# Side-chain changes in a minibinder against a Pontibacter STAS/SEC14 protein

The target is a STAS/SEC14 domain-containing protein from Pontibacter, and the sequence used here may be one domain of it.

Target sequence: MTISSTPAADLVYLPDTEVLMLRWKEKPDTTSFKKEYMMAFQFVAKYPHIRYYCTDLTKSGAFERDQELWLTTYFYDTVNKLLHADVFAAVVFSEKHFNAIVHNYMLQAANAKHNFIHFNYFTLLPEALHWLRSIKKDQDMIIS

The binder is a 64-residue minibinder.

Starting binder sequence: MPKPFREELTPEEIRLLRKAFKLIQRKFRNGEISPRTAPRLTQRLFRGVYNSEELRAILEFLEQ

Modelled complex:
């Protein structure tokens, strides 16, 4: 189910695996960045049972510092207030961006306010989706 | 002032992190670590507070 498709990004829900996927087609400006995340939030507000998320950065690379700060100081806190539950987020990136991705994670970890998001990192989208399926299978077997 | 943030990783730290990251992914792919363990190891690895000795120790553990 395509929720949004723009030149900058696709926002897609995968109902079979219950994954909300944001796929960047280029490096986003801050306006497009915030718009796509707020659209994802609006979708999750309608369907607050969604626990599995994937962000594809292979064409965008690592986000800019102001974009990461907006996520860590505003967006993730806003999502936490809505959901009150742990979520699992796969980040897919090109290996050529490894250093920048690690740097962004180090910045994010320093702000430690969003422990409800269990991030994992991949360089191949099928591997990320496989991990999310594996987590979902474990969650279905374990009553949280 | 941002506290434990490192603005630059040494070339050796980058090399060890890449190697450890690839090993974690391989172990998950091979079923050697669980879906819940894989992100915990990656998070520990990417916190960026390790020196090269600690990164080598993590890598040695992963190579067992």
């Amino acid at each position: 189910m395509t929720i949004s498709s723009t030149p900058a990004a696709d926002l897609v829900y995968l109902p079979d695996t219950e994954v909300l996927m944001l796929r960047w087609k280029e490096k986003p400006d801050t306006t497009s960045f915030k718009k796509e995340y707020m659209m994802a939030f609006q979708f999750v507000a309608k369907y607050p049972h969604i626990r599995y998320y994937c962000t594809d950065l292979t064409k965008s690379g690592a986000f800019e510092r102001d974009q990461e700060l907006w996520l860590t100081t505003y967006f993730y806190d806003t999502v936490n207030k809505l959901l009150h539950a742990d979520v699992f987020a796969a980040v897919v990136f090109s290996e050529k961006h490894f250093n920048a991705i690690v740097h962004n994670y180090m910045l994010q970890a320093a702000n430690a306010k969003h422990n409800f998001i269990h991030f994992n990192y991949f360089t191949l989208l099928p591997e990320a989706l496989h991990w999310l399926r594996s987590i979902k299978k474990d969650q279905d077997m374990i009553i949280s | 002032m941002p506290k434990p943030f490192r603005e630059e990783l040494t070339p050796e730290e980058i090399r060890l992190l890449r190697k450890a990251f690839k090993l974690i992914q391989r172990k998950f792919r091979n079923g050697e670590i669980s879906p819940r363990t894989a992100p915990r190891l990656t998070q520990r690895l990417f916190r960026g507070v390790y020196n090269s000795e600690e990164l080598r120790a993590i890598l040695e553990f992963l190579e067992q």

The site spans helices and strands of the target. One helical stretch presents F98, N99, V102, Y105 and M106, with E95 in a nearby loop. The strands contribute F88, F93 and H118 through F122, and another helical stretch supplies E127, H130 and W131. The binder meets this surface with an N-terminal loop and two helices.

All structures and outcomes here are predictions from a structural model and have not been checked by experiment. Each variant is built on the baseline, the best design up to that point, and compared with it.

## R6K

R6, in the binder's N-terminal loop, only grazes target H103. If you make R6K in this binder, predicted binding to the target stays put.

The lysine brushes target M106 instead, and binder F5 loses its contact with target H103. Trading one long cation for another probably matters little where neither is well engaged. The baseline keeps R6.

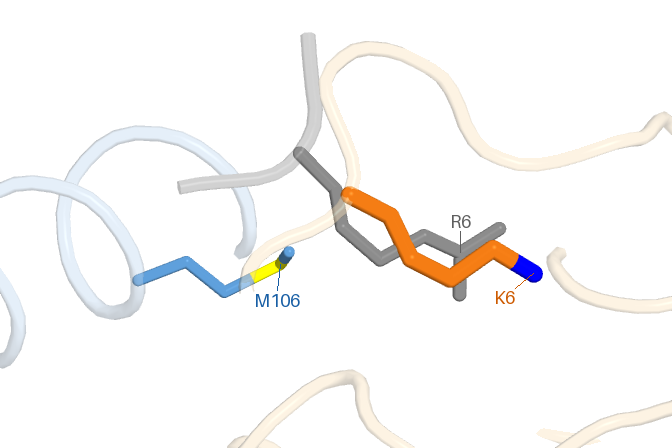
R6K beside target M106, with the old side chain in gray, the new one in orange and the target's residues in blue. The close-ups each come from a single predicted structure, whose polar contacts are dashed; the text goes by what most predictions agree on, which may be fewer bonds.

## F5A

Binder F5, in the same loop, rests against target H103, M106 and L107. The computed effect of F5A on binding is neutral.

Alanine makes no lasting contact, and binder Q43 also comes off target Y105. Since the whole ring can go without apparent cost, its packing probably contributes little, perhaps because the loop is mobile. The change is not kept.

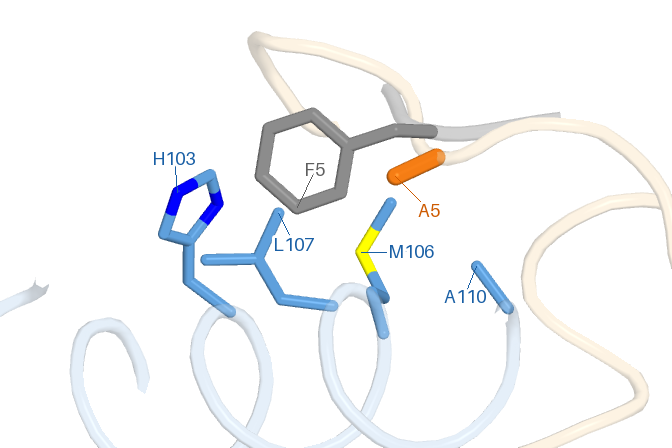
F5A with target H103, M106, L107 and A110.

## R18G

R18, in binder helix 1, forms a salt bridge with target E95 and lies against target F98. For the R18G variant, the predicted binding affinity declines.

Glycine hardly reaches F98, the salt bridge is gone, and binder L9 loses its packing on target M106. The cost may come from uncovering F98, or from putting a very flexible residue into a helix. This variant cannot separate those effects from the loss of charge. R18 stays.

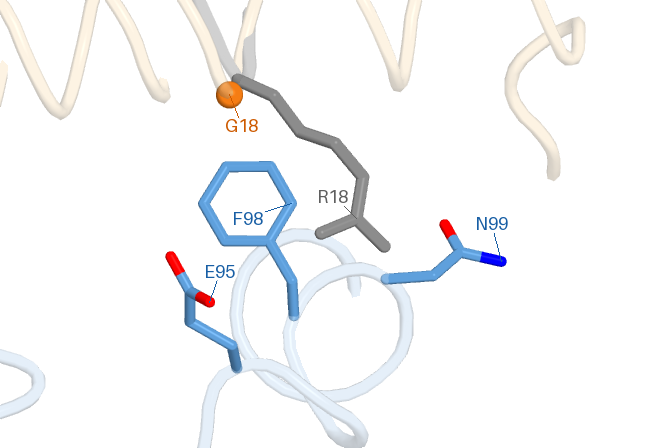
R18G with target E95, F98 and N99.

## P39Y

P39, in binder helix 2, sits against target N120 and W131. When you put P39Y into the binder, modelled affinity for the target holds.

The tyrosine hydrogen-bonds to target H118 and packs against H118, F119 and W131, but no longer against N120. Binder F28 gains contact with target F122, and binder Q43 switches from packing on target Y105 to hydrogen-bonding with it. Binder R36 loses its hydrogen bond to target Q139. The rigid ring seems to rearrange the interface, with gains and losses that cancel. The baseline is unchanged.

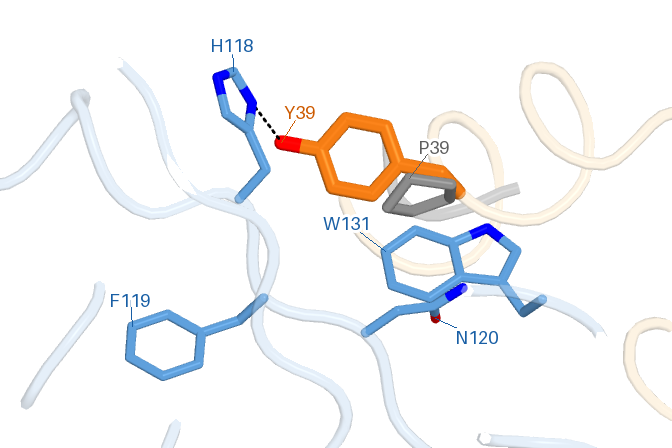
P39Y with target H118, F119, N120 and W131.

## P4M

P4, in the binder's N-terminal loop, has no persistent contact with the target. In the model, P4M appears to be neutral.

Methionine reaches target A110, while its neighbor, binder F5, comes away from target H103 and M106. The loop apparently trades one minor contact patch for another. P4 is retained.

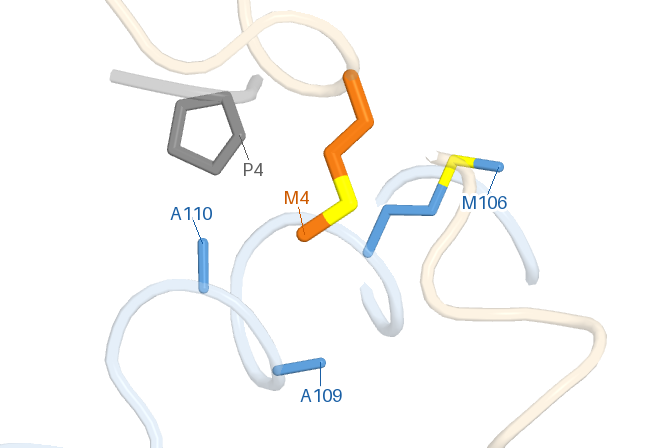
P4M, with the old binder laid onto the new pose, near target M106, A109 and A110.

## F28L

F28, in binder helix 1, packs against target H130 and W131. If you make F28L, binding is expected to stay where it is.

Leucine leaves those rings and settles against target F122, and binder F5 loses target H103. This aromatic part of the target seems to offer a hydrophobic side chain more than one place to sit. The change is not carried forward.

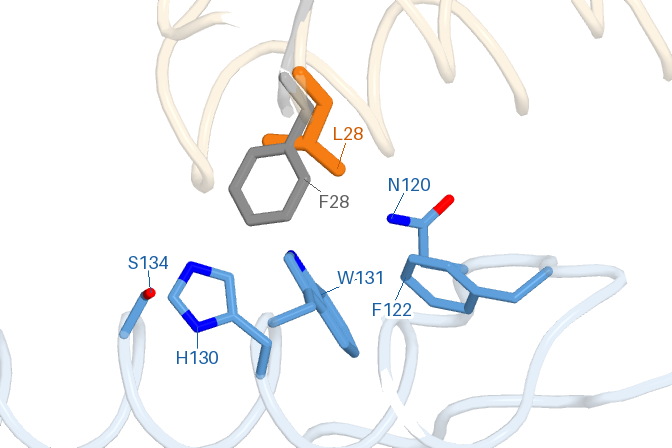
F28L with target N120, F122, H130, W131 and S134.

## R47F

R47, in binder helix 2, makes only glancing contact with target Y105. The predicted effect of R47F on binding is neutral.

Phenylalanine packs against target Y105 and A109, a chemically reasonable match. The contacts do not explain why this brings no gain. The baseline keeps R47.

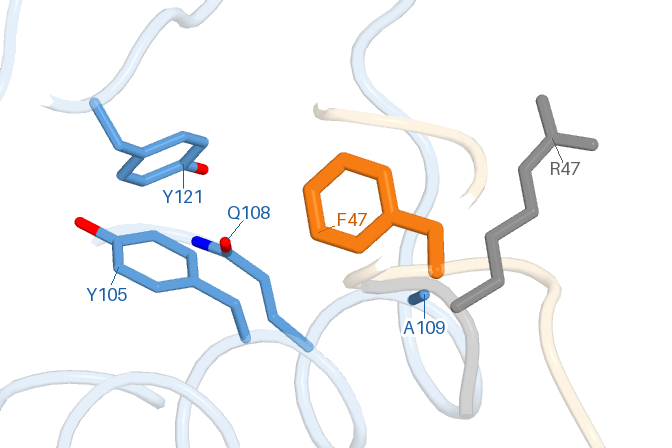
R47F with target Y105, Q108, A109 and Y121.

## Q43M

Binder Q43, also in helix 2, leans on target Y105. For the Q43M variant, the computed affinity holds steady.

Methionine finds no stable partner. In the binder's loop, F5 moves from target H103 to A110, and the backbone of E7 hydrogen-bonds to target H103. The glutamine's packing on Y105 looks dispensable, though the loop's movement could mask a small loss. Q43 stays.

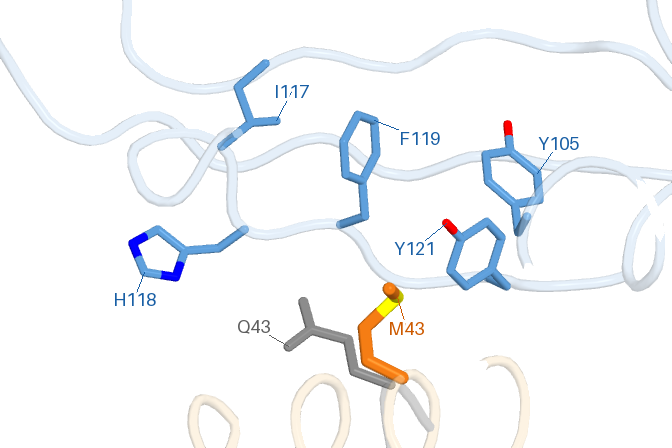
Q43M with target Y105, I117, H118, F119 and Y121.

## F5H

Binder F5 again starts from its loop position against target H103, M106 and L107. When you put F5H into the binder, predicted affinity for the target holds.

The more polar ring makes no lasting contact. Binder E7 gains a salt bridge to target R65 and a backbone hydrogen bond to target H103. With alanine and histidine both tolerated, position 5 is unlikely to be an anchor. The baseline is still the starting design.

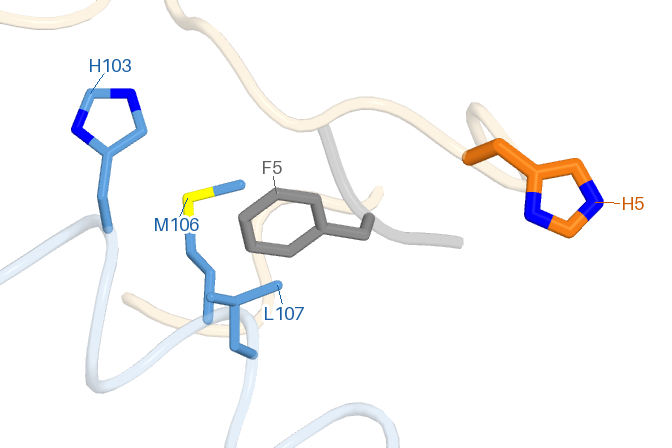
F5H with target H103, M106 and L107.

## F46V

F46, in binder helix 2, packs among target V102, Y105 and Y121. In the model, F46V appears to compromise binding.

Valine touches only target M106. Binder F5 also loses target H103 and L107, and binder Q43 loses target Y105. The short side chain probably cannot fill the hydrophobic space between the target's helix and strand, and its β-branching is less suited to a helix. F46 is retained.

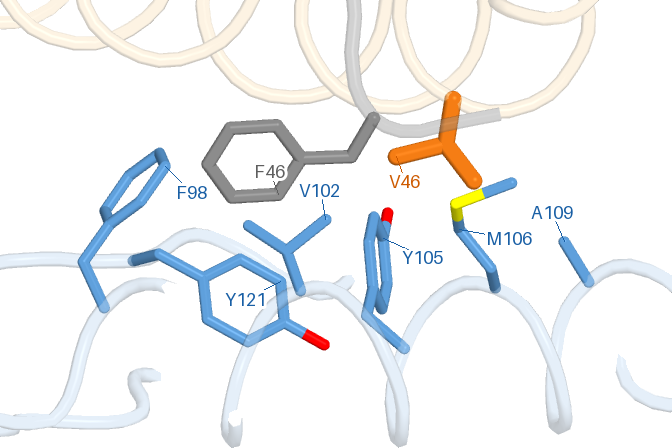
F46V with target F98, V102, Y105, M106, A109 and Y121.

## P39M

Binder P39, in helix 2, still rests on target N120 and W131. If you make P39M in this binder, predicted binding to the target goes up by a large margin.

Methionine keeps both contacts and extends to target F88 and H118. The backbone of binder E7 also gains a hydrogen bond to target H103, but that bond appears in neutral variants too. Tyrosine brought no gain here, so removing proline or adding bulk is unlikely to be enough. More probably, the flexible, nonpolar chain fits among the target's rings and reaches F88 without giving up N120, which tyrosine does not manage. P39M becomes the baseline.

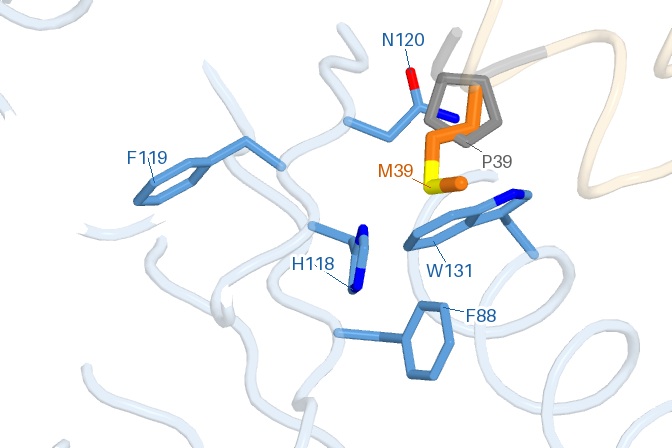
P39M with target F88, H118, F119, N120 and W131.

## K22Q

K22, in binder helix 1, forms a salt bridge with target E95. Against the P39M baseline, the computed effect of K22Q is neutral.

Glutamine hydrogen-bonds to the same glutamate. An uncharged donor seems sufficient, at least while binder R18 also pairs with E95. The baseline keeps K22.

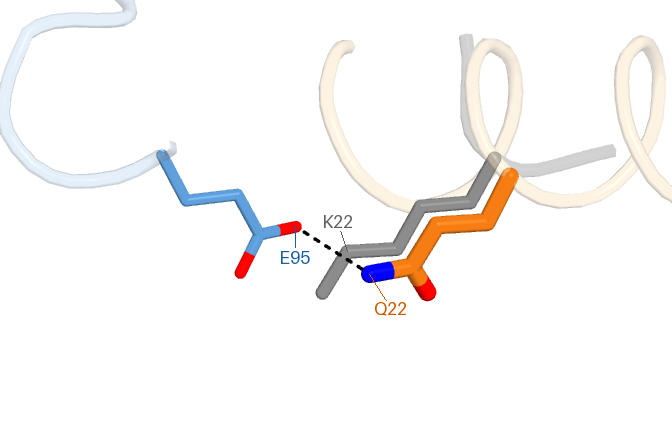
K22Q with target E95.

## R18F

In this baseline, R18 of binder helix 1 pairs with target E95, packs against F98 and hydrogen-bonds to N99. For the R18F variant, the predicted affinity holds steady.

Phenylalanine gives up the polar interactions and packs against target E95 and F98. Read alongside R18G, this suggests that the charge is replaceable. What the position probably needs is a substantial side chain that covers F98 and supports the helix. R18 stays.

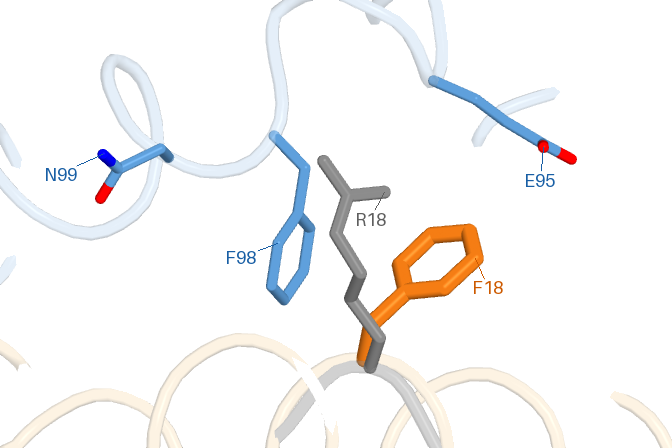
R18F with target E95, F98 and N99.

## I14W

I14, in binder helix 1, touches target N99. When you put I14W into the binder, modelled affinity for the target rises.

Tryptophan keeps that contact and spreads onto target F98 and V102. The broad indole likely buries hydrophobic surface on the target helix that isoleucine cannot reach. The gain comes despite the loss of the hydrogen bond from binder E7's backbone to target H103. The baseline is now I14W+P39M.

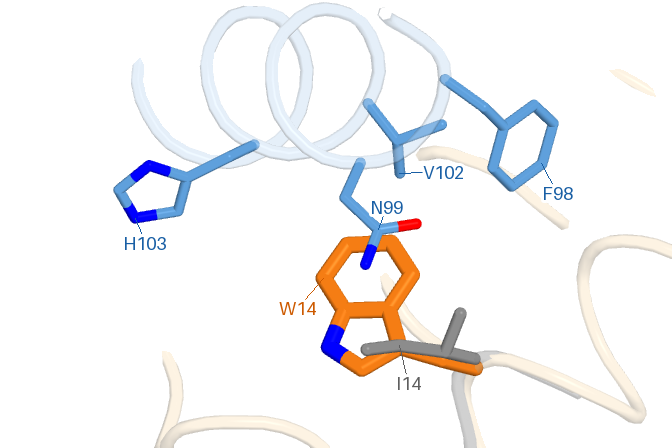
I14W with target F98, N99, V102 and H103.

## Q25K

Q25, in binder helix 1, only skims target Y121 and F122 in the current baseline. In the model, Q25K appears to be neutral.

Lysine hydrogen-bonds to target N120 and to the backbone of Y121, and packs against F122. These interactions may only repay the cost of immobilizing a long, charged side chain and stripping water from it. The change is not kept.

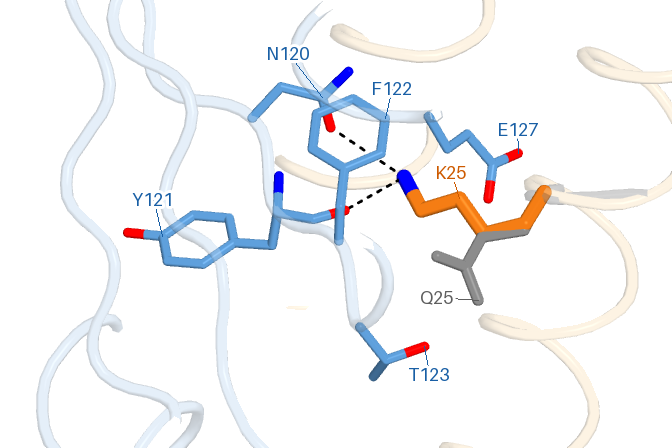
Q25K with target N120, Y121, F122, T123 and E127.

## A38N

A38, in binder helix 2 next to M39, is only just in contact with target N120. If you make A38N, binding to the target is predicted to go up.

Asparagine hydrogen-bonds to N120, while binder R36 loses a contact with target F88. The short amide probably supplies a well-placed partner for a polar residue that M39 partly covers, with less flexibility to give up than a lysine. A38N is carried forward.

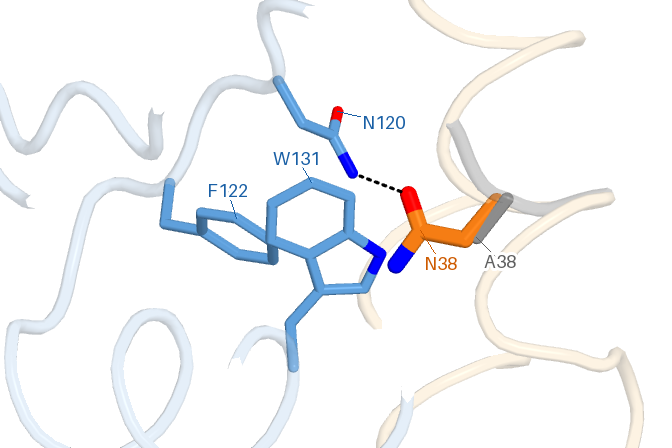
A38N with target N120, F122 and W131.

## The resulting design

The best design overall is I14W+A38N+P39M. It is predicted to bind far better than the starting design, and the model is confident in its interface.

Final binder sequence: MPKPFREELTPEEWRLLRKAFKLIQRKFRNGEISPRTNMRLTQRLFRGVYNSEELRAILEFLEQ

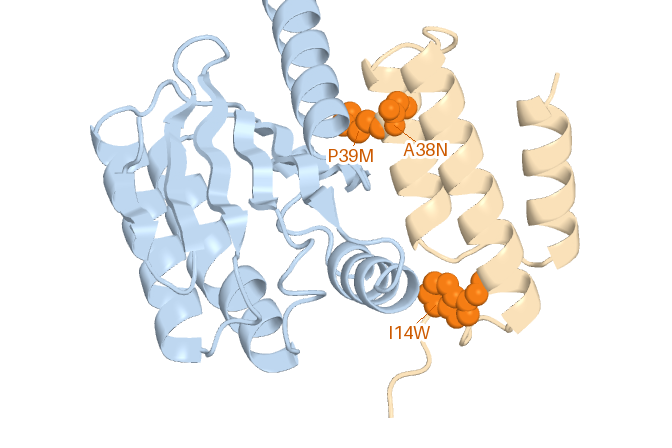
The whole final complex, with the target in pale blue, the binder in pale orange and the side chains changed from the start as orange spheres.

## What this target wants from a binder

The predictions favor close hydrophobic packing in two regions. Against target F88, H118, N120 and W131, binder position 39 does best with flexible, nonpolar methionine, while tyrosine does no better than proline. Beside it, position 38 benefits from a short amide that hydrogen-bonds to target N120. On the target helix bearing F98, V102 and Y105, large aromatics are favored: tryptophan at binder position 14 and phenylalanine at 46, which also reaches target Y121. Binder L17 and F21 pack against target F98 too, but their importance is untested.

Binder position 18 appears to need a substantial side chain over target F98, and either arginine or phenylalanine serves. Position 22 accepts lysine or glutamine opposite target E95, and position 28 accepts phenylalanine or leucine.

The predictions argue against glycine at binder position 18 and against shrinking F46 to valine. They show no benefit from the changes tried in the N-terminal loop or at positions 25, 43 and 47, even where those changes add contacts.